A binder for this DUF7673 family protein from Roseateles sp. faced a problem of fit with few charges to guide it. The site was mostly nonpolar, a mix of aromatic rings and smaller aliphatic side chains spread over helices and loops. Burying such a surface is generally favorable, but any polar group covered along with it gives up its hydrogen bonds to water.

The target sequence: MSKKPSAACVLQPHEPMLVQQAEWACRAKDATALAGPAYERLLSLVETGRDSGQLGGVAAFVAATVGLHHFDIYDLRALDVEHSDDVLVCLDAIRWGKCHIADLVPDGFARAYQAAVDWGYAAAV

The starting binder, a nanobody: EVQLVESGGGVVQPGGSLRLSCVASRITYRLKLMAWYRQTPGNQRDWLATIFAFGYTFYADSVKGRFTVSRDNAKNTVYLQMNSLRPEDTALYYCRDLVRDYWGQGTLVTVSS

Structure prediction before any mutation:
């Protein structure tokens, strides 16, 4: 609900190295909080969509987040803005590495695996 | 070209434990999404457990709590720890690479008095 920074995102100004570390921790926390909903939207898109030129790029991204395929970064140019925005939100959280992005959504690993299977990137169990 | 090799099978009494291992025949073949299966005569191979490169795991209900899949990425090895073994666990156990869809040749586990 609230987007306000927590108390942990504010430091005393007379400790400059601690201020920088806290600022990066705050950025990491904020990016991670945005990534759950973004990843959910991308998963939902590939789970419900059909026969779209965008689904291949999104499926490749989802599979790449769990190590099952590669994602061509220039495919971002082929995505509608709303989907490419969600990919960028996910990448921001991934670079900070607070947790695995698939842990941010219900059943994320299973859902990412199923997307990879549906697109031929992995074998079904 | 590349073979998955299971080991660690053998004969054990009910209630006992075994640890199975799975490696690739080539050092450069990196194990990614890996699964364990087992097969009894006349039946299809049953899925038991899956492990991602990052260590996340899934289990079949039939083995939850008794079997643990794990990996050591430095050794490029995947393991199946089997505890509280029962006679119905007697089977040929396989590892499978779910990305490249390769199977090992299997290692036999026999649970008998």
């Amino acid at each position: 609900m609230s987007k306000k920074p927590s108390a942990a995102c504010v430091l005393q100004p007379h400790e400059p190295m601690l201020v920088q570390q806290a600022e990066w921790a705050c950025r990491a926390k904020d990016a991670t909080a945005l990534a759950g909903p973004a990843y959910e939207r991308l998963l939902s898109l590939v789970e419900t969509g059909r026969d779209s030129g965008q689904l291949g790029g999104v499926a490749a991204f989802v599979a790449a987040t769990v190590g099952l395929h590669h994602f061509d970064i220039y495919d971002l140019r082929a995505l509608d803005v709303e989907h490419s925005d969600d990919v960028l939100v996910c990448l921001d959280a991934i670079r900070w590495g607070k947790c695995h992005i698939a842990d941010l959504v219900p059943d994320g690993f299973a859902r990412a695996y199923q997307a990879a299977v549906d697109w031929g990137y992995a074998a079904a169990v | 070209e590349v073979q998955l090799v299971e080991s660690g099978g053998g004969v054990v009494q009910p209630g006992g434990s075994l640890r199975l291992s799975c490696v690739a025949s080539r050092i450069t073949y990196r194990l990614k999404l890996m699964a364990w299966y087992r097969q009894t005569p006349g039946n299809q191979r049953d899925w038991l457990a899956t492990i991602f490169a990052f260590g996340y795991t899934f289990y079949a209900d039939s083995v939850k709590g008794r079997f643990t899949v794990s990996r050591d990425n430095a050794k490029n090895t995947v393991y199946l720890q089997m505890n509280s073994l029962r006679p119905e666990d007697t089977a040929l156990y396989y590892c499978r690479d779910l990305v490249r869809d390769y199977w090992g040749q299997g290692t036999l586990v026999t649970v008998s008095s």

Every structure and binding effect described here was predicted by computer, and none was measured in a lab. Residues are numbered sequentially along each chain, not by an antibody scheme. A script chose each binder mutation and applied it to the incumbent, the best design up to that point.

## Variant 1: K32Q

K32, in the binder's CDR1 loop, only grazed the target's G67. With glutamine there, the design was predicted to bind far worse, and it could not be placed reliably on the target. The lysine's charge or its influence on loop shape may have mattered, but so light a contact did not explain the loss.

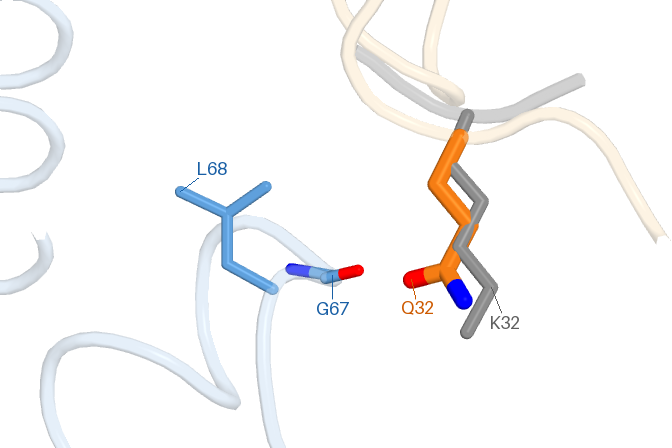
K32Q near target G67 and L68, with the old side chain in gray, the new one in orange and target residues in blue. In every panel, a dashed line is a polar contact in that particular model; the text follows the consensus of the predictions, so the two can differ.

## Variant 2: L33V

Next door, L33 rested against the target's L68 and Y113. Shortening it to valine ranked lower. No dependable model of the complex emerged, though a side chain with one carbon less may have struggled to span those partners.

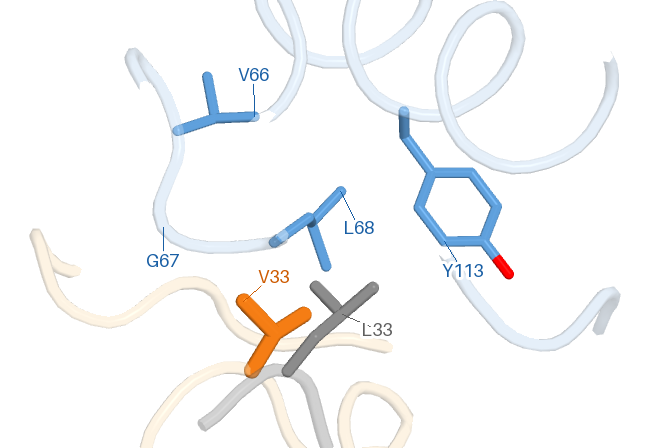
L33V with target V66, G67, L68 and Y113.

## Variant 3: F58H

In CDR2, F58 lay against F109 and A110 on a target helix. Swapping it for histidine was predicted to be very harmful. The binding geometry was left uncertain, but a smaller, more polar ring was plausibly a poor cover for this greasy patch.

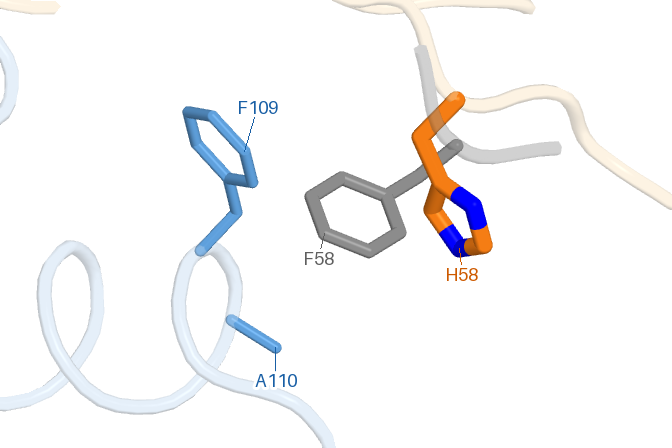
F58H beside target F109 and A110.

## Variant 4: F52V

Valine replaced F52, a CDR2 ring nestled among the target's V66, F109 and Y113. The variant ranked far lower and had no trustworthy placement. Valine is hydrophobic too, so the likely problem was the loss of the ring's reach and broad face.

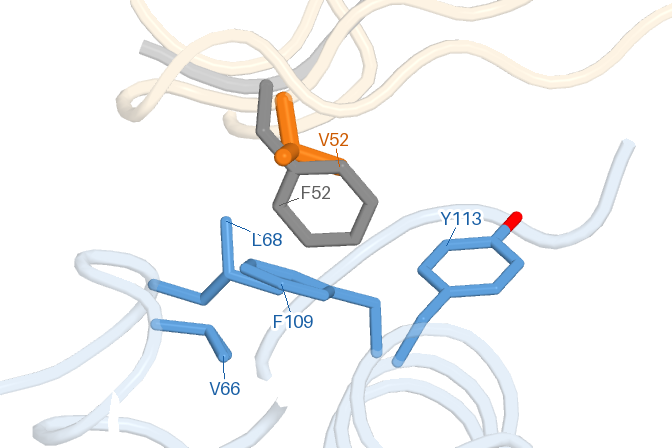
F52V laid onto the earlier design's pose, with target V66, L68, F109 and Y113.

## Variant 5: Y56W

Y56 in CDR2 leaned on the target's F109, and this mutation enlarged it to tryptophan. Predicted binding was worse. The double ring may have been too bulky, although the modelled complex was too uncertain to show it.

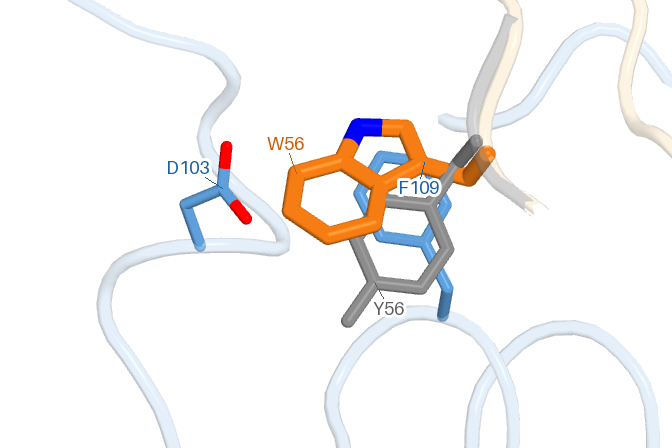
Y56W near target D103 and F109.

## Variant 6: T50F

Still on the starting design, phenylalanine replaced T50, a small CDR2 residue that just brushed the target's V125. This variant was predicted to bind far better and became the incumbent.

The new ring pressed against both Y113 and V125 of the target. Elsewhere, binder V99 gained contact with target L68, while binder D101 lost touch with target A123. Phenylalanine probably filled space that the short, polar threonine had left open, joining a helix residue and the end of the target chain in a shared hydrophobic cluster.

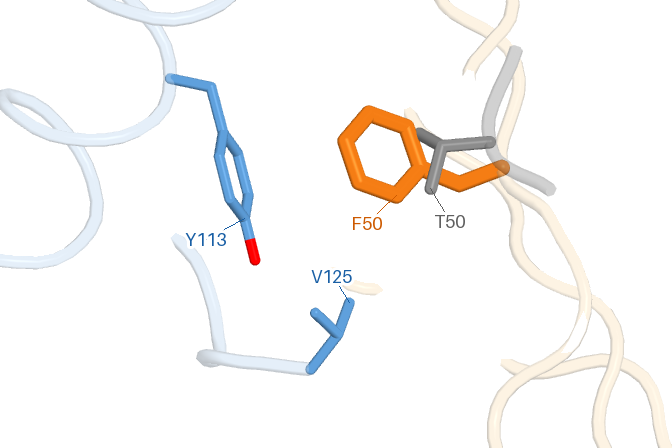
T50F with target Y113 and V125.

## Variant 7: F58L

With T50F carried forward, leucine was tried in place of F58, the ring covering target F109 and A110. It ranked below the incumbent.

The leucine made no lasting contact with the target. Binder Y56 also lost the hydrogen bond and packing it had with target D103 in the incumbent, and binder L98 parted from target V125. Together with the histidine result, this suggested that position 58 needed both phenylalanine's size and its nonpolar character.

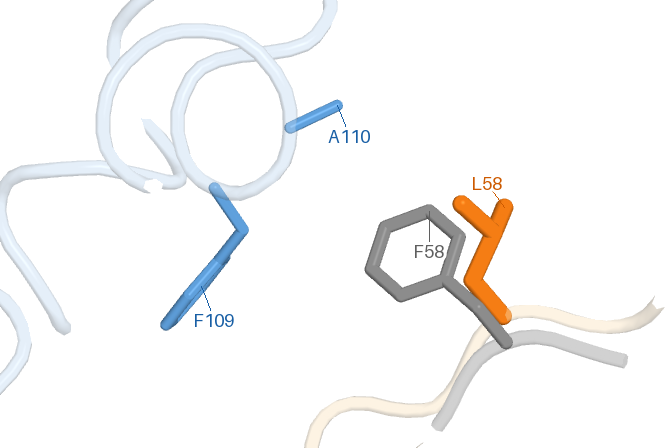
F58L beside target F109 and A110.

## Variant 8: Y56H

In the incumbent, Y56 hydrogen-bonded to the target's D103 and sat against both that residue and F109. Changing it to histidine was predicted to be helpful, and the mutation joined T50F in a new incumbent.

H56 kept the hydrogen bond and the F109 contact but no longer pressed against D103. A compact, polar ring may have suited this boundary between an acidic side chain and an aromatic one. That reading also fit the poorer showing of the larger tryptophan.

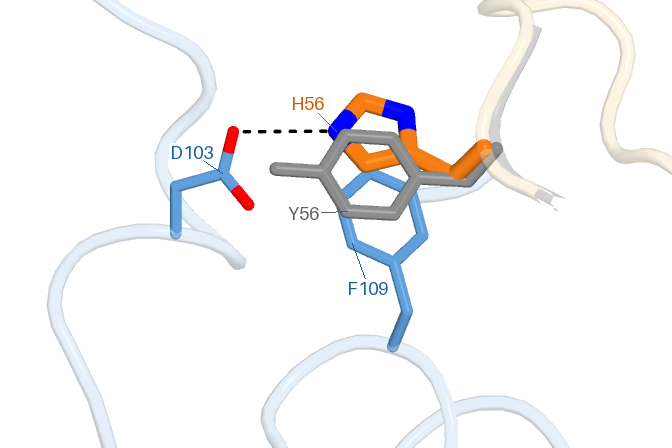
Y56H with target D103 and F109.

## Variant 9: R96Y

R96, in CDR3, donated a hydrogen bond to the backbone of the target's A124. With tyrosine in its place, the binder was predicted to bind worse. The ring touched target A123, but the hydrogen bond was gone. Arginine's flexible chain ends in a group well suited to backbone carbonyls, and contact with a small alanine apparently did not compensate.

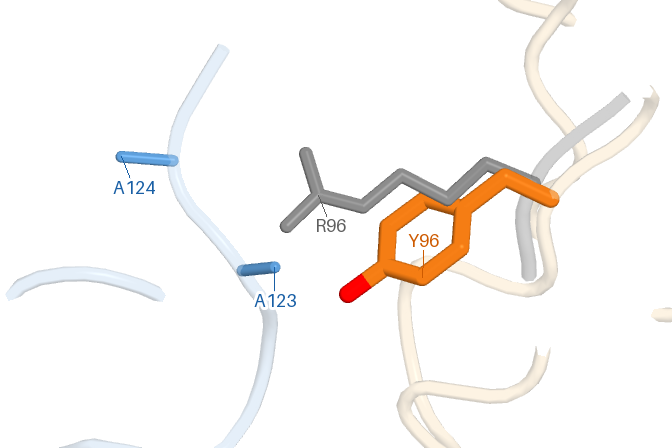
R96Y near target A123 and A124.

## Variant 10: F54G

F54 in CDR2 contacted the target's V66 and H100, and glycine removed its side chain altogether. The change was predicted to be harmless, but with no clear gain it was not kept.

G54 had no persistent target contact, and binder H56 lost its hydrogen bond to target D103. Those losses did not explain an even result. Perhaps the ring contributed little, or glycine's backbone freedom offset its removal.

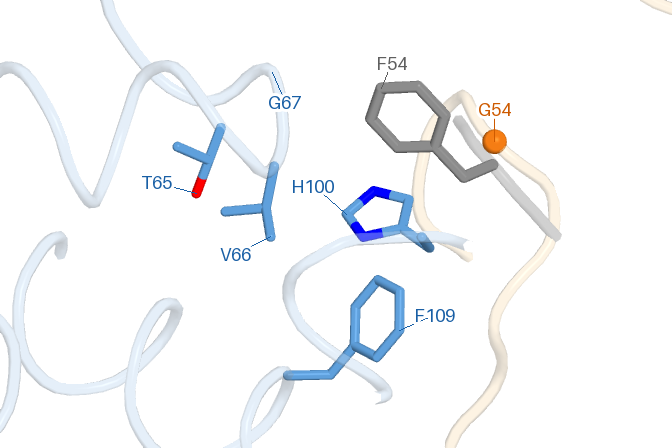
F54G with target T65, V66, G67, H100 and F109.

## Variant 11: L33V

Valine was tried again at position 33, now alongside F50 and H56, where the leucine still touched target L68 and Y113. The variant ranked far lower.

V33 reached L68 but not Y113. Binder F54 also lost contact with target V66, and binder L98 stopped nestling against target A123, which binder D101 now touched. Both valine results pointed to leucine's extra length as the feature that let it bridge the target's loop and helix.

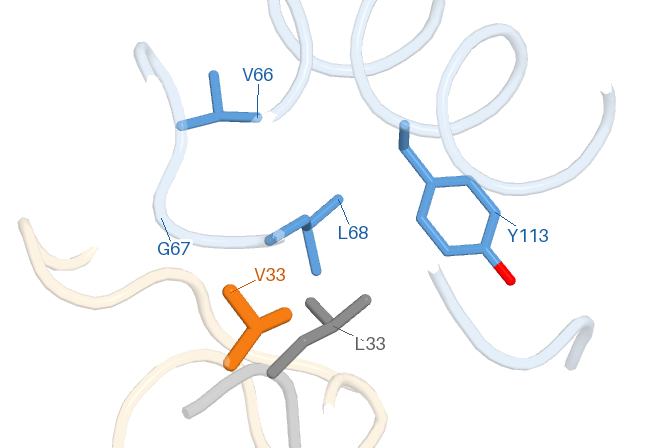
L33V among target V66, G67, L68 and Y113.

## Variant 12: R96I

Isoleucine took the place of R96 and its hydrogen bond to the target's A124 backbone. The mutation was predicted to be very harmful, and no reliable binding geometry was found. An isoleucine side chain cannot donate a hydrogen bond, so, as with tyrosine, losing that link was a likely cause.

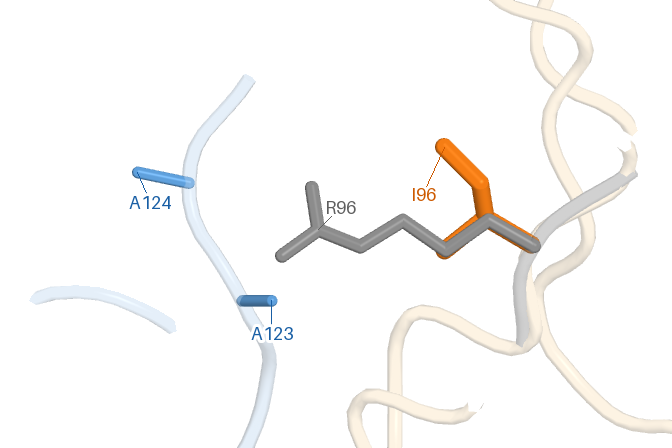
R96I beside target A123 and A124.

## Variant 13: F52V

F52 still met target V66, F109 and Y113 when valine was retested, this time with the binder's F50 ring nearby. Predicted binding was far worse, and the complex was again poorly defined. Although both binder rings touched Y113, F50 apparently could not stand in for F52.

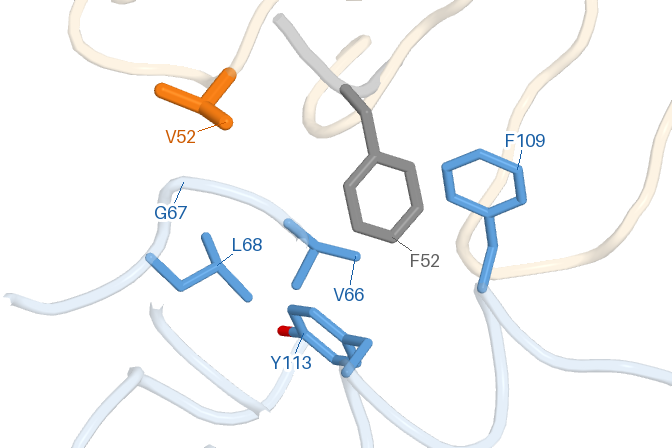
F52V with target V66, G67, L68, F109 and Y113.

## Variant 14: F50W

F50, which bridged the target's Y113 and V125, was enlarged to tryptophan. This ranked far below the incumbent.

W50 touched the same partners, and binder D101 gained contact with target A123, so the contacts alone did not account for the drop. The larger ring may have fitted only with strain, or buried its NH group without a partner.

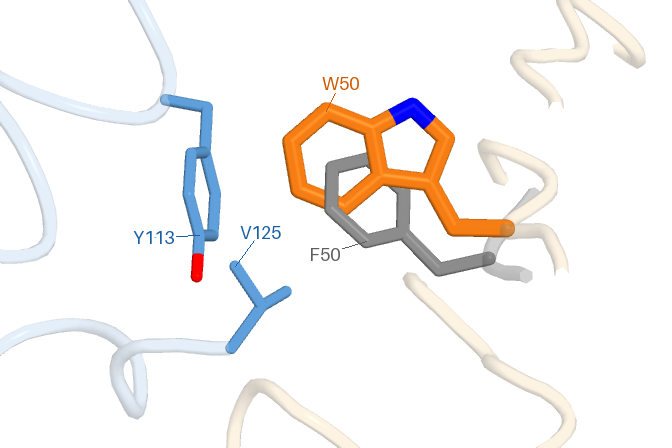
F50W next to target Y113 and V125.

## Variant 15: F52Y

Tyrosine added a hydroxyl to F52, the ring set among target V66, F109 and Y113. The resulting design was predicted to bind worse.

Y52 lay against target V66, L68 and F109 and hydrogen-bonded to the backbone of F109 and Y113, while binder F54 lost contact with V66. The new bonding may not have repaid the cost of stripping water from the hydroxyl and making room for it.

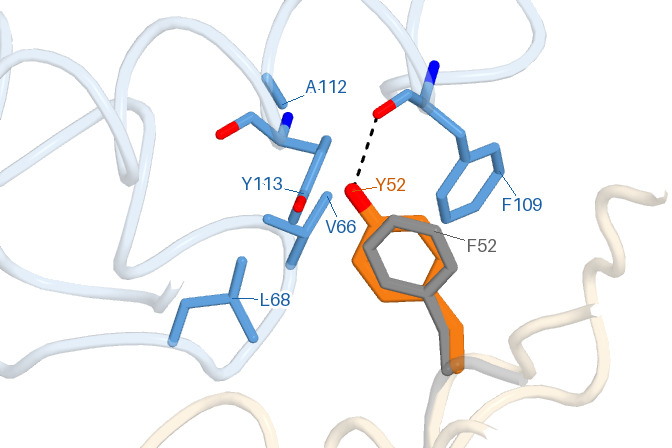
F52Y with target V66, L68, F109, A112 and Y113.

## Variant 16: F52D

Aspartate put a short, charged side chain where F52 had met target V66, F109 and Y113. It was predicted to be very harmful.

D52 touched and hydrogen-bonded to Y113 but gave up the other partners. Binder L33 also lost target Y113, binder F58 lost target F109, and binder H56 no longer bonded to target D103. A charge in this hydrophobic cluster probably unsettled the surrounding interface.

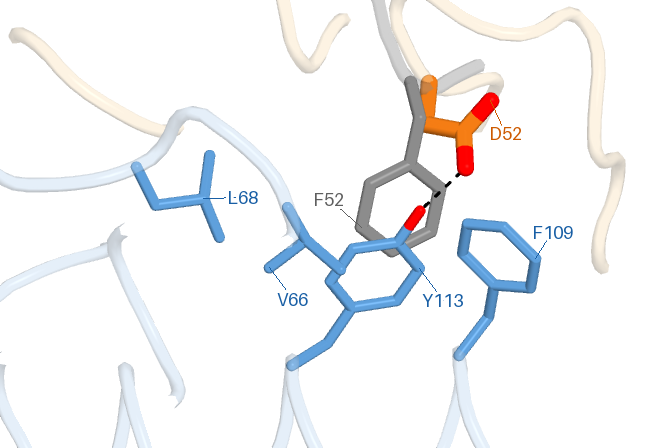
F52D among target V66, L68, F109 and Y113.

## Variant 17: F52H

Histidine offered a different aromatic ring to F52's target partners, V66, F109 and Y113. The variant ranked far lower, with no convincing placement on the target. Taken together, the substitutions here suggested a need for a side chain both large and wholly nonpolar.

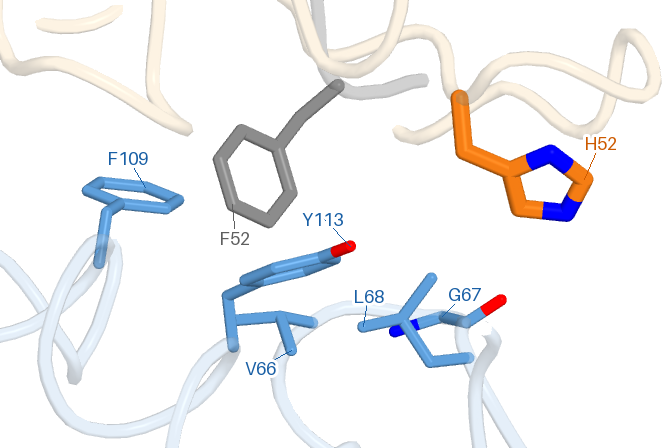
F52H with target V66, G67, L68, F109 and Y113.

## Variant 18: L98Q

L98 in CDR3 rested on the target's A123 and V125 and shared a backbone-to-backbone hydrogen bond with A123. A glutamine there ranked about level with the incumbent and was not adopted.

Q98 kept the backbone pairing and traded leucine's nonpolar contacts for hydrogen bonds to target Y113 and the backbone of A123 and A124. Binder D101 also gained contact with A123. With both nonpolar and polar groups within reach, this spot seemed to accept either chemistry.

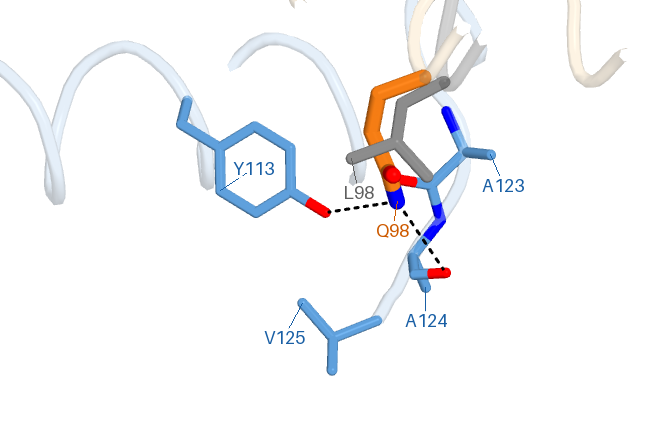
L98Q near target Y113, A123, A124 and V125.

## Variant 19: F50I

Isoleucine, branched and aliphatic, replaced the F50 ring that lay against target Y113 and V125. The design was predicted to bind worse.

I50 retained both partners, but binder H56 lost its hydrogen bond to target D103. Phenylalanine's flat ring probably filled this space more fully than threonine or isoleucine could, without the bulk of tryptophan.

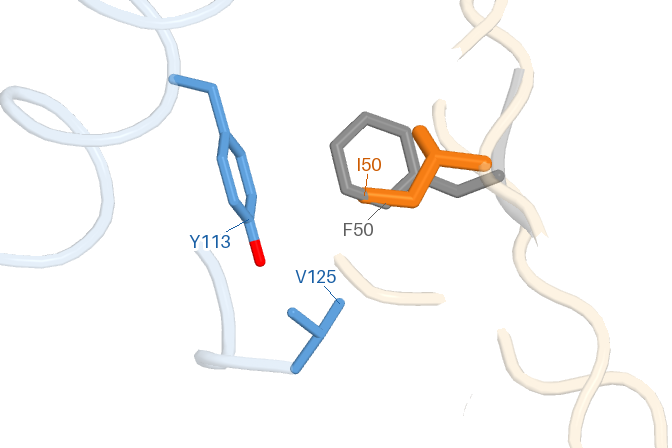
F50I with target Y113 and V125.

## The final design and its lessons

The best design overall was T50F+Y56H. It ranked far higher than the start, and its predicted interface was moderately confident.

Its sequence: EVQLVESGGGVVQPGGSLRLSCVASRITYRLKLMAWYRQTPGNQRDWLAFIFAFGHTFYADSVKGRFTVSRDNAKNTVYLQMNSLRPEDTALYYCRDLVRDYWGQGTLVTVSS

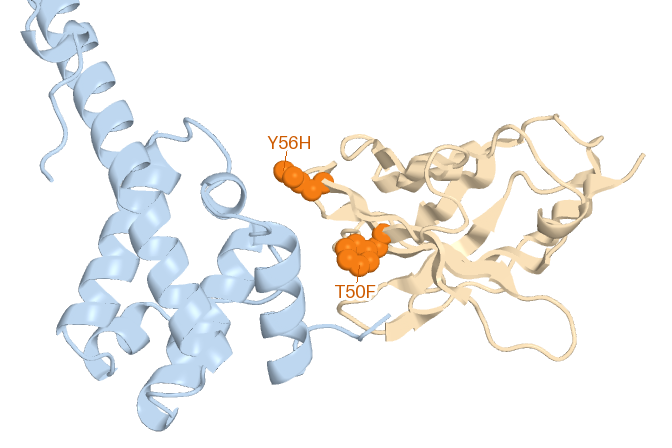
The whole final complex, with the target in pale blue, the binder in pale orange and the T50F+Y56H side chains as orange spheres.

The predictions favored a closely fitted hydrophobic core around the target's F109 and Y113. On the binder, that meant phenylalanine at 50 to link target Y113 and V125, at 52 to sit among V66, F109 and Y113, and at 58 to cover F109 and A110. Leucine at binder position 33 supplied the reach to span target L68 and Y113.

Around that core, they favored a compact hydrogen-bonding histidine at binder position 56, facing target D103, and arginine at 96 for the target's A124 backbone. Binder positions 54 and 98 looked more forgiving, though each was tested with only one substitute. The changes to avoid were shortening the core side chains, making 52 or 58 more polar, putting tryptophan at 50 or 56, and giving up R96 or, for less evident reasons, K32. Within the core, a nonpolar side chain of matching size was predicted to serve better than extra bulk or an added hydrogen bond.